The target was the MATH domain of Speckle-type POZ protein-like from Xenopus laevis.

Target sequence: KFSYMWTINNFSFCREETGEVLKSSSFSSGPNDKLKWCLRVNPKGLDDESKDYLSLYLLLVSCPKNEVRAKFKFSLLNSKNEETKAMESQRAYRFVQGKDWGFKKYIRRDFLLDEANGLLPDDKLTLYCEV

Starting minibinder: NEEEEIEKLVDELFDLFSEDDEEIDEEEGNKIFNKILKKAKKSKKRLNKFFNELEGFDKPSTSSEKASKLIEKYLKELRKLQ

A model of the two together, with the target as the first chain:
Amino acid sequence: KFSYMWTINNFSFCREETGEVLKSSSFSSGPNDKLKWCLRVNPKGLDDESKDYLSLYLLLVSCPKNEVRAKFKFSLLNSKNEETKAMESQRAYRFVQGKDWGFKKYIRRDFLLDEANGLLPDDKLTLYCEV
Amino acid sequence: NEEEEIEKLVDELFDLFSEDDEEIDEEEGNKIFNKILKKAKKSKKRLNKFFNELEGFDKPSTSSEKASKLIEKYLKELRKLQ
């Protein structure tokens, strides 16, 4: 079990269109874990169905075995540095190298961009992933 | 054991949902779904767990309209048993 935090600066200036993706740096659970992961986000959704949403995925970048099963949870950190808007996989999913799983409709863009919700302090979006 | 068998079947079903539309074999999906249903309907807890897993299914970054339609079909069938 491990976690990764990814802060995307100047989020309101992201010009990615629907289907375009931002990728995080790769991360792993520690020295004896050869699994490499990264996060993928579509600021304007994965496809036309999700264009009003931010889509968020966990990608298995490399794996020494044929497959790995993992449960995962995403959340955002608000202006008080508290976890909110958590979505957890309902089960362990089977990952192979190059496979991602996630939430196509993780959060509505209008909700995320509404300053009253406190999710973009200093125009920074902070994503938190637990595996 | 029965829980482990259901888990493997759900893996198969979700792998099928992650395929391209033209590669998705609807008949095979129905077969897998019915196997899961037979094993899960004996327990309200297992039936609810399967419903929640299917309702919360998170597609891979590749999009599939056929998978979405199959998921809606299977959810409708499960609602009849709740």
């Amino acid at each position: 079990k491990f976690s990764y935090m990814w802060t995307i600066n100047n989020f309101s200036f992201c010009r990615e269109e629907t289907g375009e993706v931002l990728k995080s740096s790769s991360f792993s659970s520690g020295p004896n874990d050869k699994l490499k992961w990264c996060l993928r986000v579509n600021p304007k959704g994965l496809d036309d169905e999700s264009k009003d949403y931010l889509s968020l995925y966990l990608l298995l970048v490399s794996c020494p075995k044929n497959e790995v099963r993992a449960k995962f949870k995403f959340s955002l950190l608000n202006s008080k540095n508290e976890e909110t808007k958590a979505m957890e996989s309902q089960r362990a999913y089977r990952f192979v190298q190059g496979k991602d799983w996630g939430f196509k409709k993780y959060i509505r863009r209008d909700f995320l961009l509404d300053e009253a919700n406190g999710l973009l302090p200093d125009d920074k979006l902070t994503l938190y992933c637990e595996v | 054991n029965e829980e482990e068998e259901i888990e493997k079947l759900v893996d198969e079903l979700f792998d099928l949902f992650s395929e391209d539309d033209e590669e998705i074999d609807e008949e095979e999906g129905n077969k897998i779904f019915n196997k899961i249903l037979k094993k899960a309907k004996k327990s309200k807890k297992r039936l609810n767990k399967f419903f929640n897993e299917l309702e919360g299914f998170d597609k891979p970054s590749t999009s599939s309209e056929k998978a979405s339609k199959l998921i809606e079909k299977y959810l409708k069938e499960l609602r009849k048993l709740q």

Every structure and binding outcome described here was computed, and none came from measurement.

## Variant 1: positions 60 and 74

Pro60→Leu/Tyr74→Phe was predicted to bind better than the starting design and became the parent. In the binder's loop, Pro60 had rested against target Lys99 and Trp101, whereas leucine reached target Tyr93 and Phe103. A larger hydrophobic side chain plausibly suited these aromatic rings. The pose shifted, bringing binder Ser18 onto target Trp101 and taking binder Asp58 off the target. Position 74, in helix 4, made no lasting contact, though its contribution was not isolated.

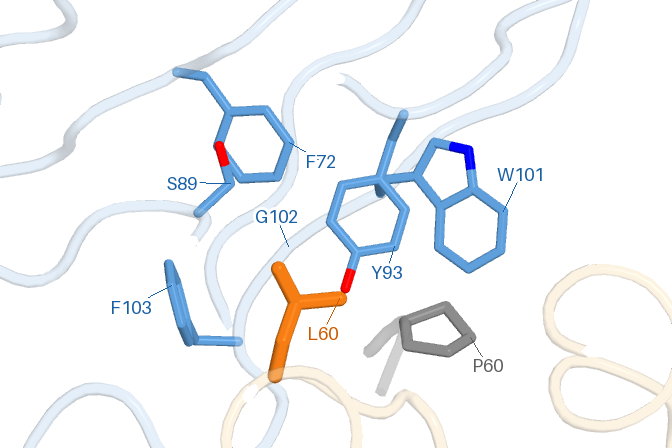
Pro60→Leu near target Tyr93, Trp101 and Phe103, with the old binder overlaid on the new pose, the old side chain gray, the new one orange and target residues blue. The close-ups each come from a single predicted structure, whose polar contacts are dashed; some don't hold up in repeat predictions, and the text doesn't count them.

## Variant 2: positions 34 and 58

With Asn34→Ser/Asp58→Leu, predicted affinity was higher, and both replacements were kept. Neither position, in helices 2 and 3 respectively, touched the target consistently before or after. Elsewhere the salt bridges were reshuffled: binder Glu7 moved from target Arg69 to Arg91, and binder Asp15 took over from Asp11 at Arg69. Any benefit appeared indirect, and the contacts did not reveal its source.

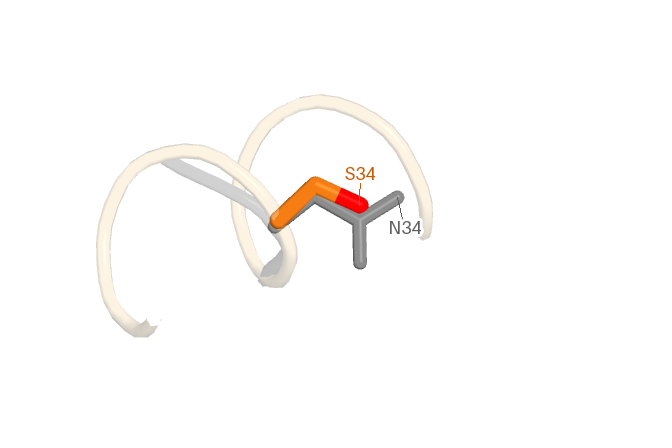
Asn34→Ser, with the old binder overlaid on the new pose and no target residue near enough to draw.

## Variant 3: positions 11 and 62

Asp11→Ile/Thr62→Val was expected to be a far weaker binder than the parent and was dropped. Asp11, in helix 1, had formed a salt bridge with target Arg91, while isoleucine only grazed that residue and target Arg69. In the loop, valine brushed target Leu46 and Lys104, where threonine had no regular partner. Removing a negative charge beside the arginines was a likely cost, although valine may have contributed.

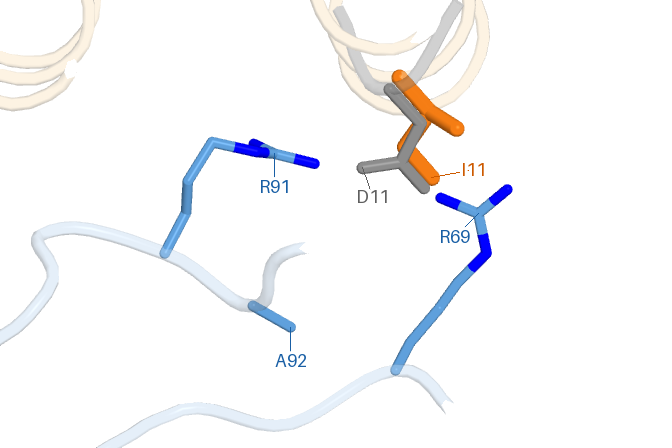
Asp11→Ile beside target Arg69, Arg91 and Ala92.

## Variant 4: position 59

Lys59→Gln was predicted to be harmless but no improvement, so the parent stayed. At the end of helix 3, lysine had lain against target Phe103; glutamine made only light contact with target Gly102 and Phe103. New hydrogen bonds, from binder Ser61 to the target Gly102 backbone and from binder Thr62 to target Lys104, may have offset the looser packing.

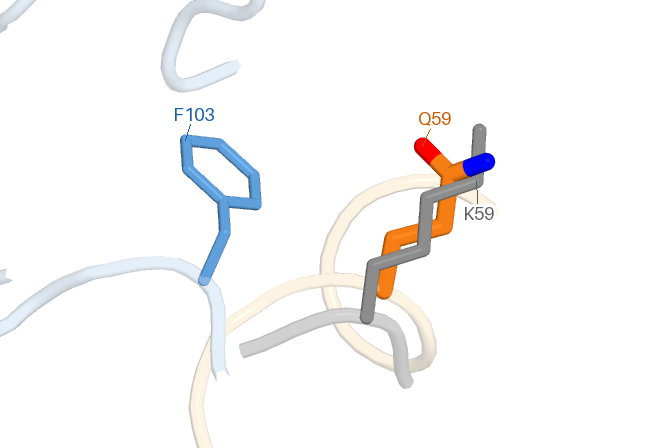
Lys59→Gln next to target Phe103.

## Variant 5: positions 51 and 60

Predicted affinity was much lower for Phe51→Leu/Leu60→Pro, which was discarded. Leu60 had nestled among target Tyr93, Trp101 and Phe103. With proline restored, the binder adopted a different pose, and position 60 met target Leu46 instead. This fitted the idea that leucine anchored the loop on the aromatic patch. Position 51, in helix 3, stayed out of the interface, but shrinking it could have disturbed the binder's own packing.

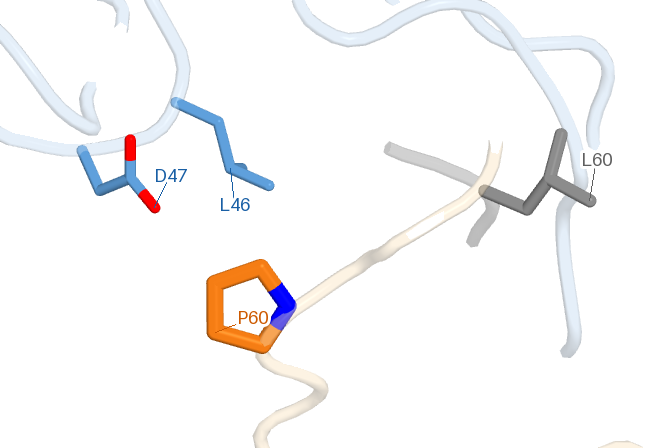
Leu60→Pro near target Leu46 and Asp47, with the old binder overlaid on the new pose.

## Variant 6: positions 45 and 62

Lys45→Glu/Thr62→Pro was predicted to stabilize the complex and gave the next parent. Thr62 had lacked a lasting contact, but proline settled against target Trp101. Neighboring binder Ser61 gained a hydrogen bond to target Tyr57 and contact with target Lys104, while binder Lys59 left target Phe103. Proline packs well on aromatic rings and may also have stiffened the loop. Position 45, in helix 3, had no direct partner, though its charge reversal could have suited this basic site.

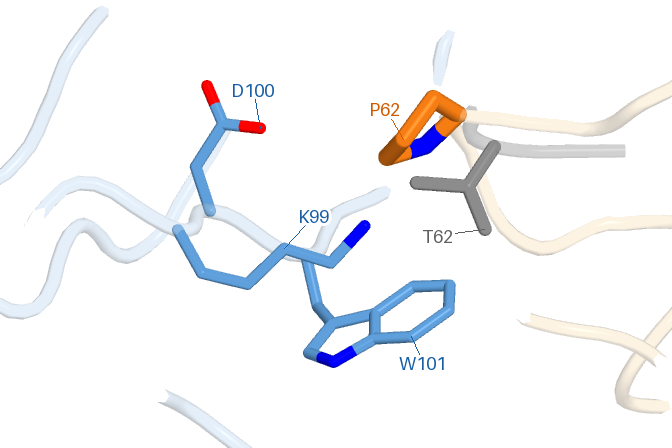
Thr62→Pro alongside target Lys99, Asp100 and Trp101.

## Variant 7: positions 18 and 53

Ser18→Leu/Glu53→Arg left predicted affinity about the same and was not adopted. Leucine, in helix 1, leaned on target Trp101 as serine had. In helix 3, arginine gave up the packing and salt bridge that Glu53 had made with target Arg91, as like charges might. The binder took a different pose, and the contacts did not explain why this loss carried no net penalty.

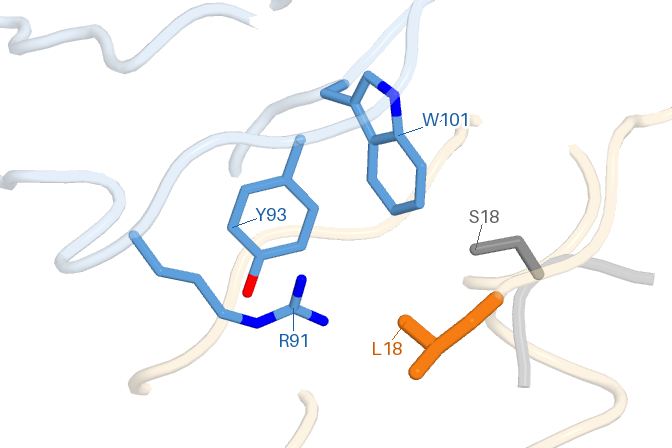
Ser18→Leu with target Arg91, Tyr93 and Trp101.

## Variant 8: position 53

Glu53→Asp was predicted to be helpful and was carried forward. Aspartate kept both the packing and the salt bridge with target Arg91. Binder Glu7 added a backbone hydrogen bond to Arg91, and binder Asp11 gained packing and a salt bridge with target Arg69, although binder Leu60 lost contact with target Phe72. The shorter acid may have held Arg91 in a position that let helix 1 fit better.

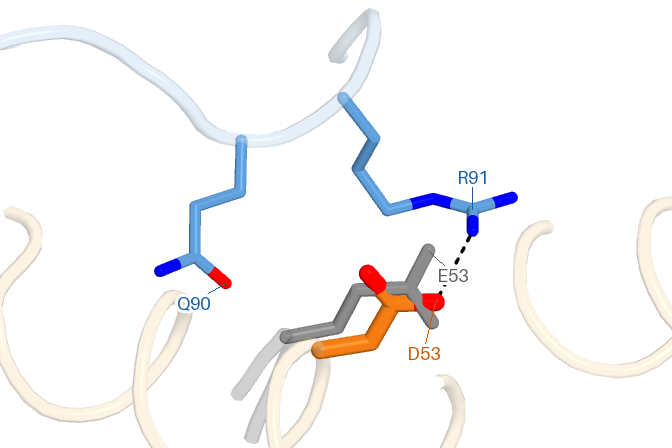
Glu53→Asp beside target Gln90 and Arg91.

## Variant 9: positions 61 and 62

Ser61→Phe/Pro62→Tyr was predicted to bind far worse, and the parent was retained. Ser61 had hydrogen-bonded to target Tyr57 and paired its backbone with that of target Gly102. Phenylalanine lost both bonds and lay against target Phe72, Tyr93, Trp101 and Gly102 in a shifted pose. Position 62 moved from target Trp101 to Lys104 and Lys105. The new aromatic packing apparently could not make up for the original loop's close, hydrogen-bonded fit.

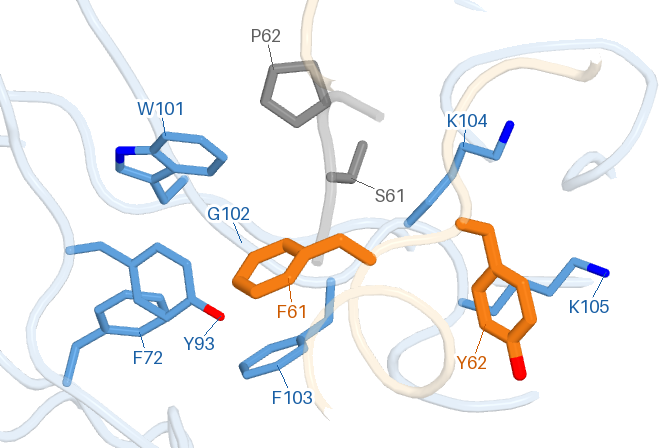
Ser61→Phe/Pro62→Tyr among target Phe72, Tyr93, Trp101, Gly102, Lys104 and Lys105.

## Variant 10: positions 10 and 57

Val10→Glu/Phe57→Ile was predicted to destabilize the complex severely and was set aside. In helix 1, glutamate traded valine's packing against target Arg91 for a salt bridge. In helix 3, isoleucine still met target Tyr93 and Trp101, but without phenylalanine's flat ring. The pose shifted, and binder Asp15 lost its bridge to target Arg69. Either crowding of acids around Arg91 or poorer aromatic packing could have been responsible.

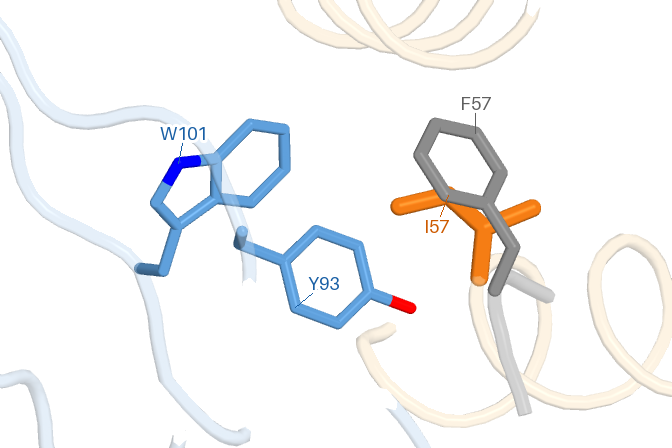
Phe57→Ile against target Tyr93 and Trp101.

## Variant 11: positions 7 and 15

Glu7→Tyr/Asp15→Gln gave a much lower predicted affinity and was not kept. In the parent, these helix 1 acids had formed salt bridges, Glu7 with target Arg91 and Asp15 with target Arg69. The variant could not be placed reliably on the target, so its contacts were unknown. Lost charge pairing was a reasonable but unconfirmed explanation.

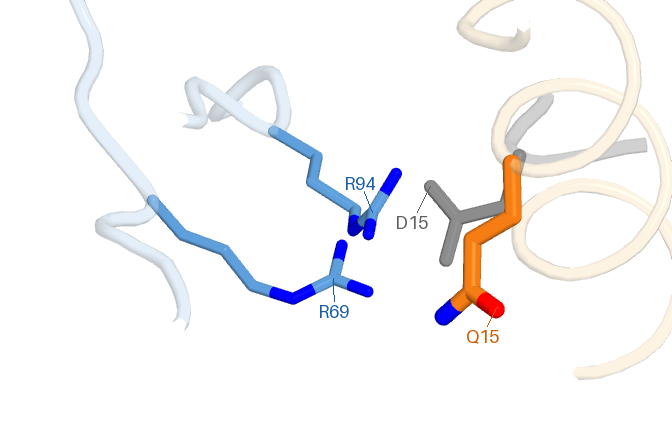
Asp15→Gln near target Arg69 and Arg94.

## Variant 12: position 10

Val10→Ile was predicted to bind about as well as the parent, which therefore kept valine. Both side chains rested against target Arg91, suggesting that this spot had room for an extra carbon but gained little from it. Binder Asp11 lost its salt bridge to target Arg69 without an evident overall cost.

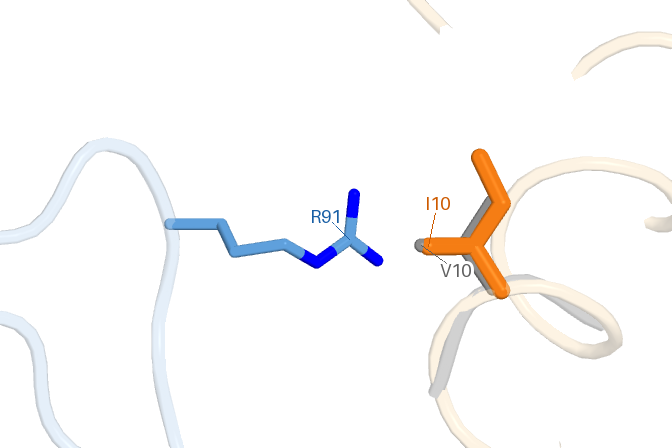
Val10→Ile beside target Arg91.

## Variant 13: positions 57 and 61

Phe57→Tyr/Ser61→Leu was predicted to be very harmful and was rejected. The binder's new tyrosine preserved contact with target Tyr93 and Trp101. Leucine, however, lost serine's hydrogen bonds to target Tyr57 and Gly102 and met target Tyr93 instead. The pose shifted, and binder Glu7 lost its bonds to target Arg91. As in variant 9, bulk at position 61 was a likely problem, though the added hydroxyl at position 57 could not be excluded.

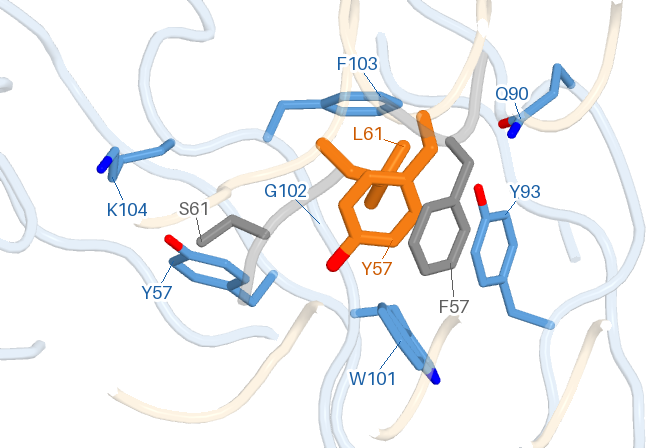
Phe57→Tyr/Ser61→Leu with target Tyr57, Tyr93, Trp101 and Gly102.

## Variant 14: positions 52 and 57

Asn52→Leu/Phe57→Val was expected to make a much weaker binder, so the parent stood. In helix 3, leucine lost asparagine's faint contact with target Gln90. Valine only skimmed target Gln90, Tyr93 and Trp101, whereas phenylalanine had sat against both rings. In the shifted pose, binder Glu7 and Val10 also lost contacts with target Arg91. Valine was probably too short to fill the space, although it was not tested alone.

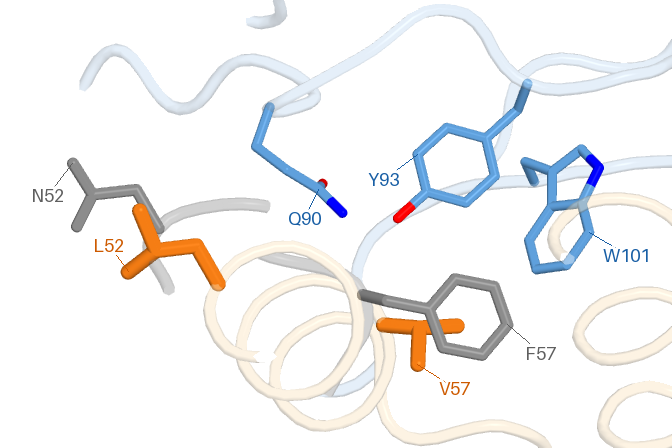
Asn52→Leu/Phe57→Val near target Gln90, Tyr93 and Trp101.

## Variant 15: positions 7 and 60

For Glu7→Tyr/Leu60→Phe, predicted affinity was lower, and neither replacement was retained. Tyrosine found no regular partner in place of glutamate's bonds to target Arg91. Phenylalanine kept target Tyr93 but exchanged Trp101 and Phe103 for Phe72, Glu88, Ser89 and Gly102. The pose moved, separating binder Val10 from target Arg91 and binder Asp11 from target Arg69. The larger ring's contacts seemingly did not compensate for those lost.

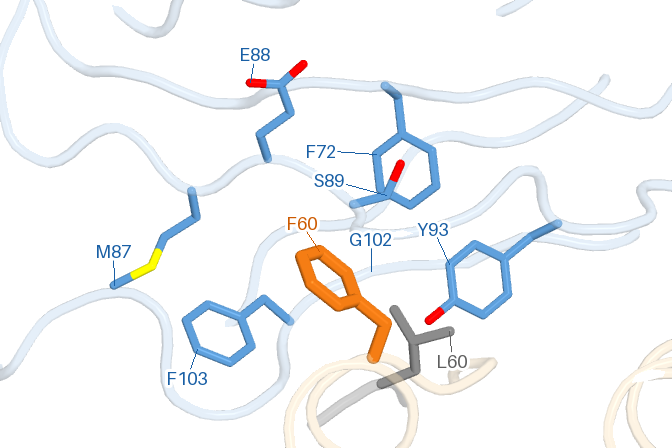
Leu60→Phe among target Phe72, Glu88, Ser89, Tyr93, Gly102 and Phe103.

## Variant 16: position 57

Phe57→Trp was predicted to bind worse and was not taken further. Despite its size, tryptophan made only glancing contact with target Tyr93 and lost phenylalanine's packing against target Trp101. Binder Ser18 also came away from Trp101. This single replacement suggested that shape mattered here and that aromatic character alone was insufficient.

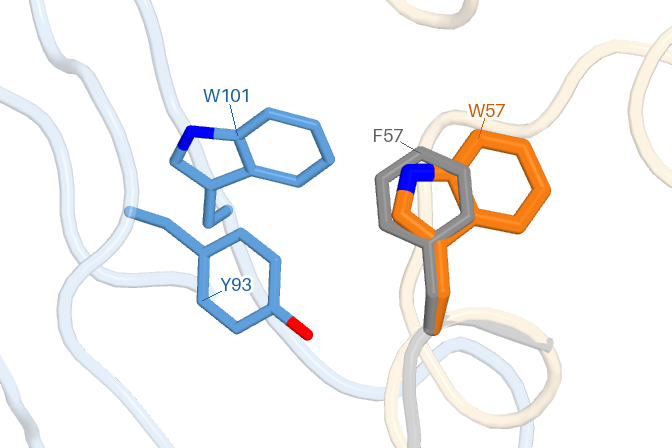
Phe57→Trp next to target Tyr93 and Trp101.

## Variant 17: positions 16 and 61

Leu16→Phe/Ser61→Ile was predicted to destabilize the complex greatly, leaving the parent unchanged. Position 16, in helix 1, had no persistent target contact with either side chain. Isoleucine merely brushed target Trp101 and lost serine's hydrogen bonds to target Tyr57 and Gly102, while helix 1 lost contacts with target Arg69 and Arg91. A branched, nonpolar residue probably kept the loop from seating, though an effect of Phe16 on the fold remained possible.

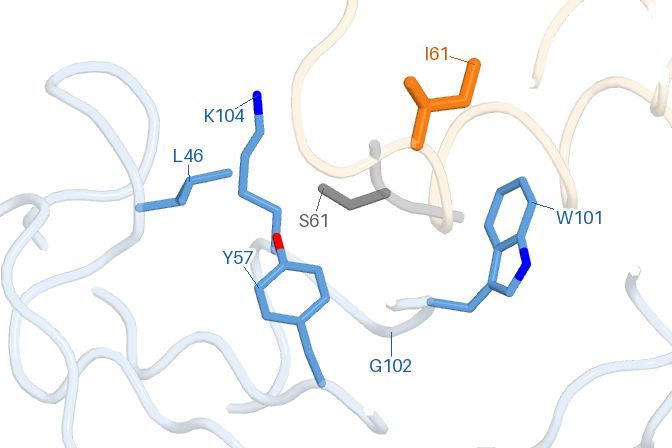
Ser61→Ile near target Tyr57, Trp101, Gly102 and Lys104.

## Final design

Variant 8 was the best design overall and was predicted to bind far better than the start. It carried Asn34→Ser/Lys45→Glu/Glu53→Asp/Asp58→Leu/Pro60→Leu/Thr62→Pro/Tyr74→Phe, and its interface was modelled with confidence.

Final sequence: NEEEEIEKLVDELFDLFSEDDEEIDEEEGNKIFSKILKKAKKSKERLNKFFNDLEGFLKLSPSSEKASKLIEKFLKELRKLQ

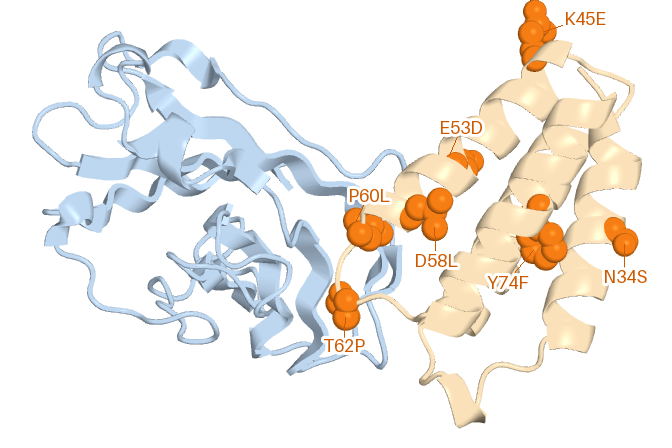
The final complex, with the target pale blue, the binder pale orange and side chains that differ from the start as orange spheres.

## What the predictions favored

Facing target Arg69 and Arg91, the predictions favored acids at binder positions 7, 11, 15 and 53. Aspartate was preferred to glutamate at 53, the only gain traced to a single replacement, although arginine there was tolerated alongside Leu18 in another pose. Valine or isoleucine at binder position 10 supplied nonpolar contact with Arg91.

On the aromatic patch of target Tyr93, Trp101 and Phe103, they favored hydrophobic side chains of fitting shape: binder Phe57, Leu60 and Pro62, joined by Phe14, which was never varied. Within the loop they favored a small, polar serine at 61, hydrogen-bonded to target Tyr57 and the Gly102 backbone.

The predictions argued against removing the helix 1 acids that faced the arginines, placing a bulky hydrophobic residue at 61, or exchanging Phe57 or Leu60 for either smaller or larger side chains. Most of these cautions came from paired replacements, so they were firmest at positions 57 and 61, where several variants agreed.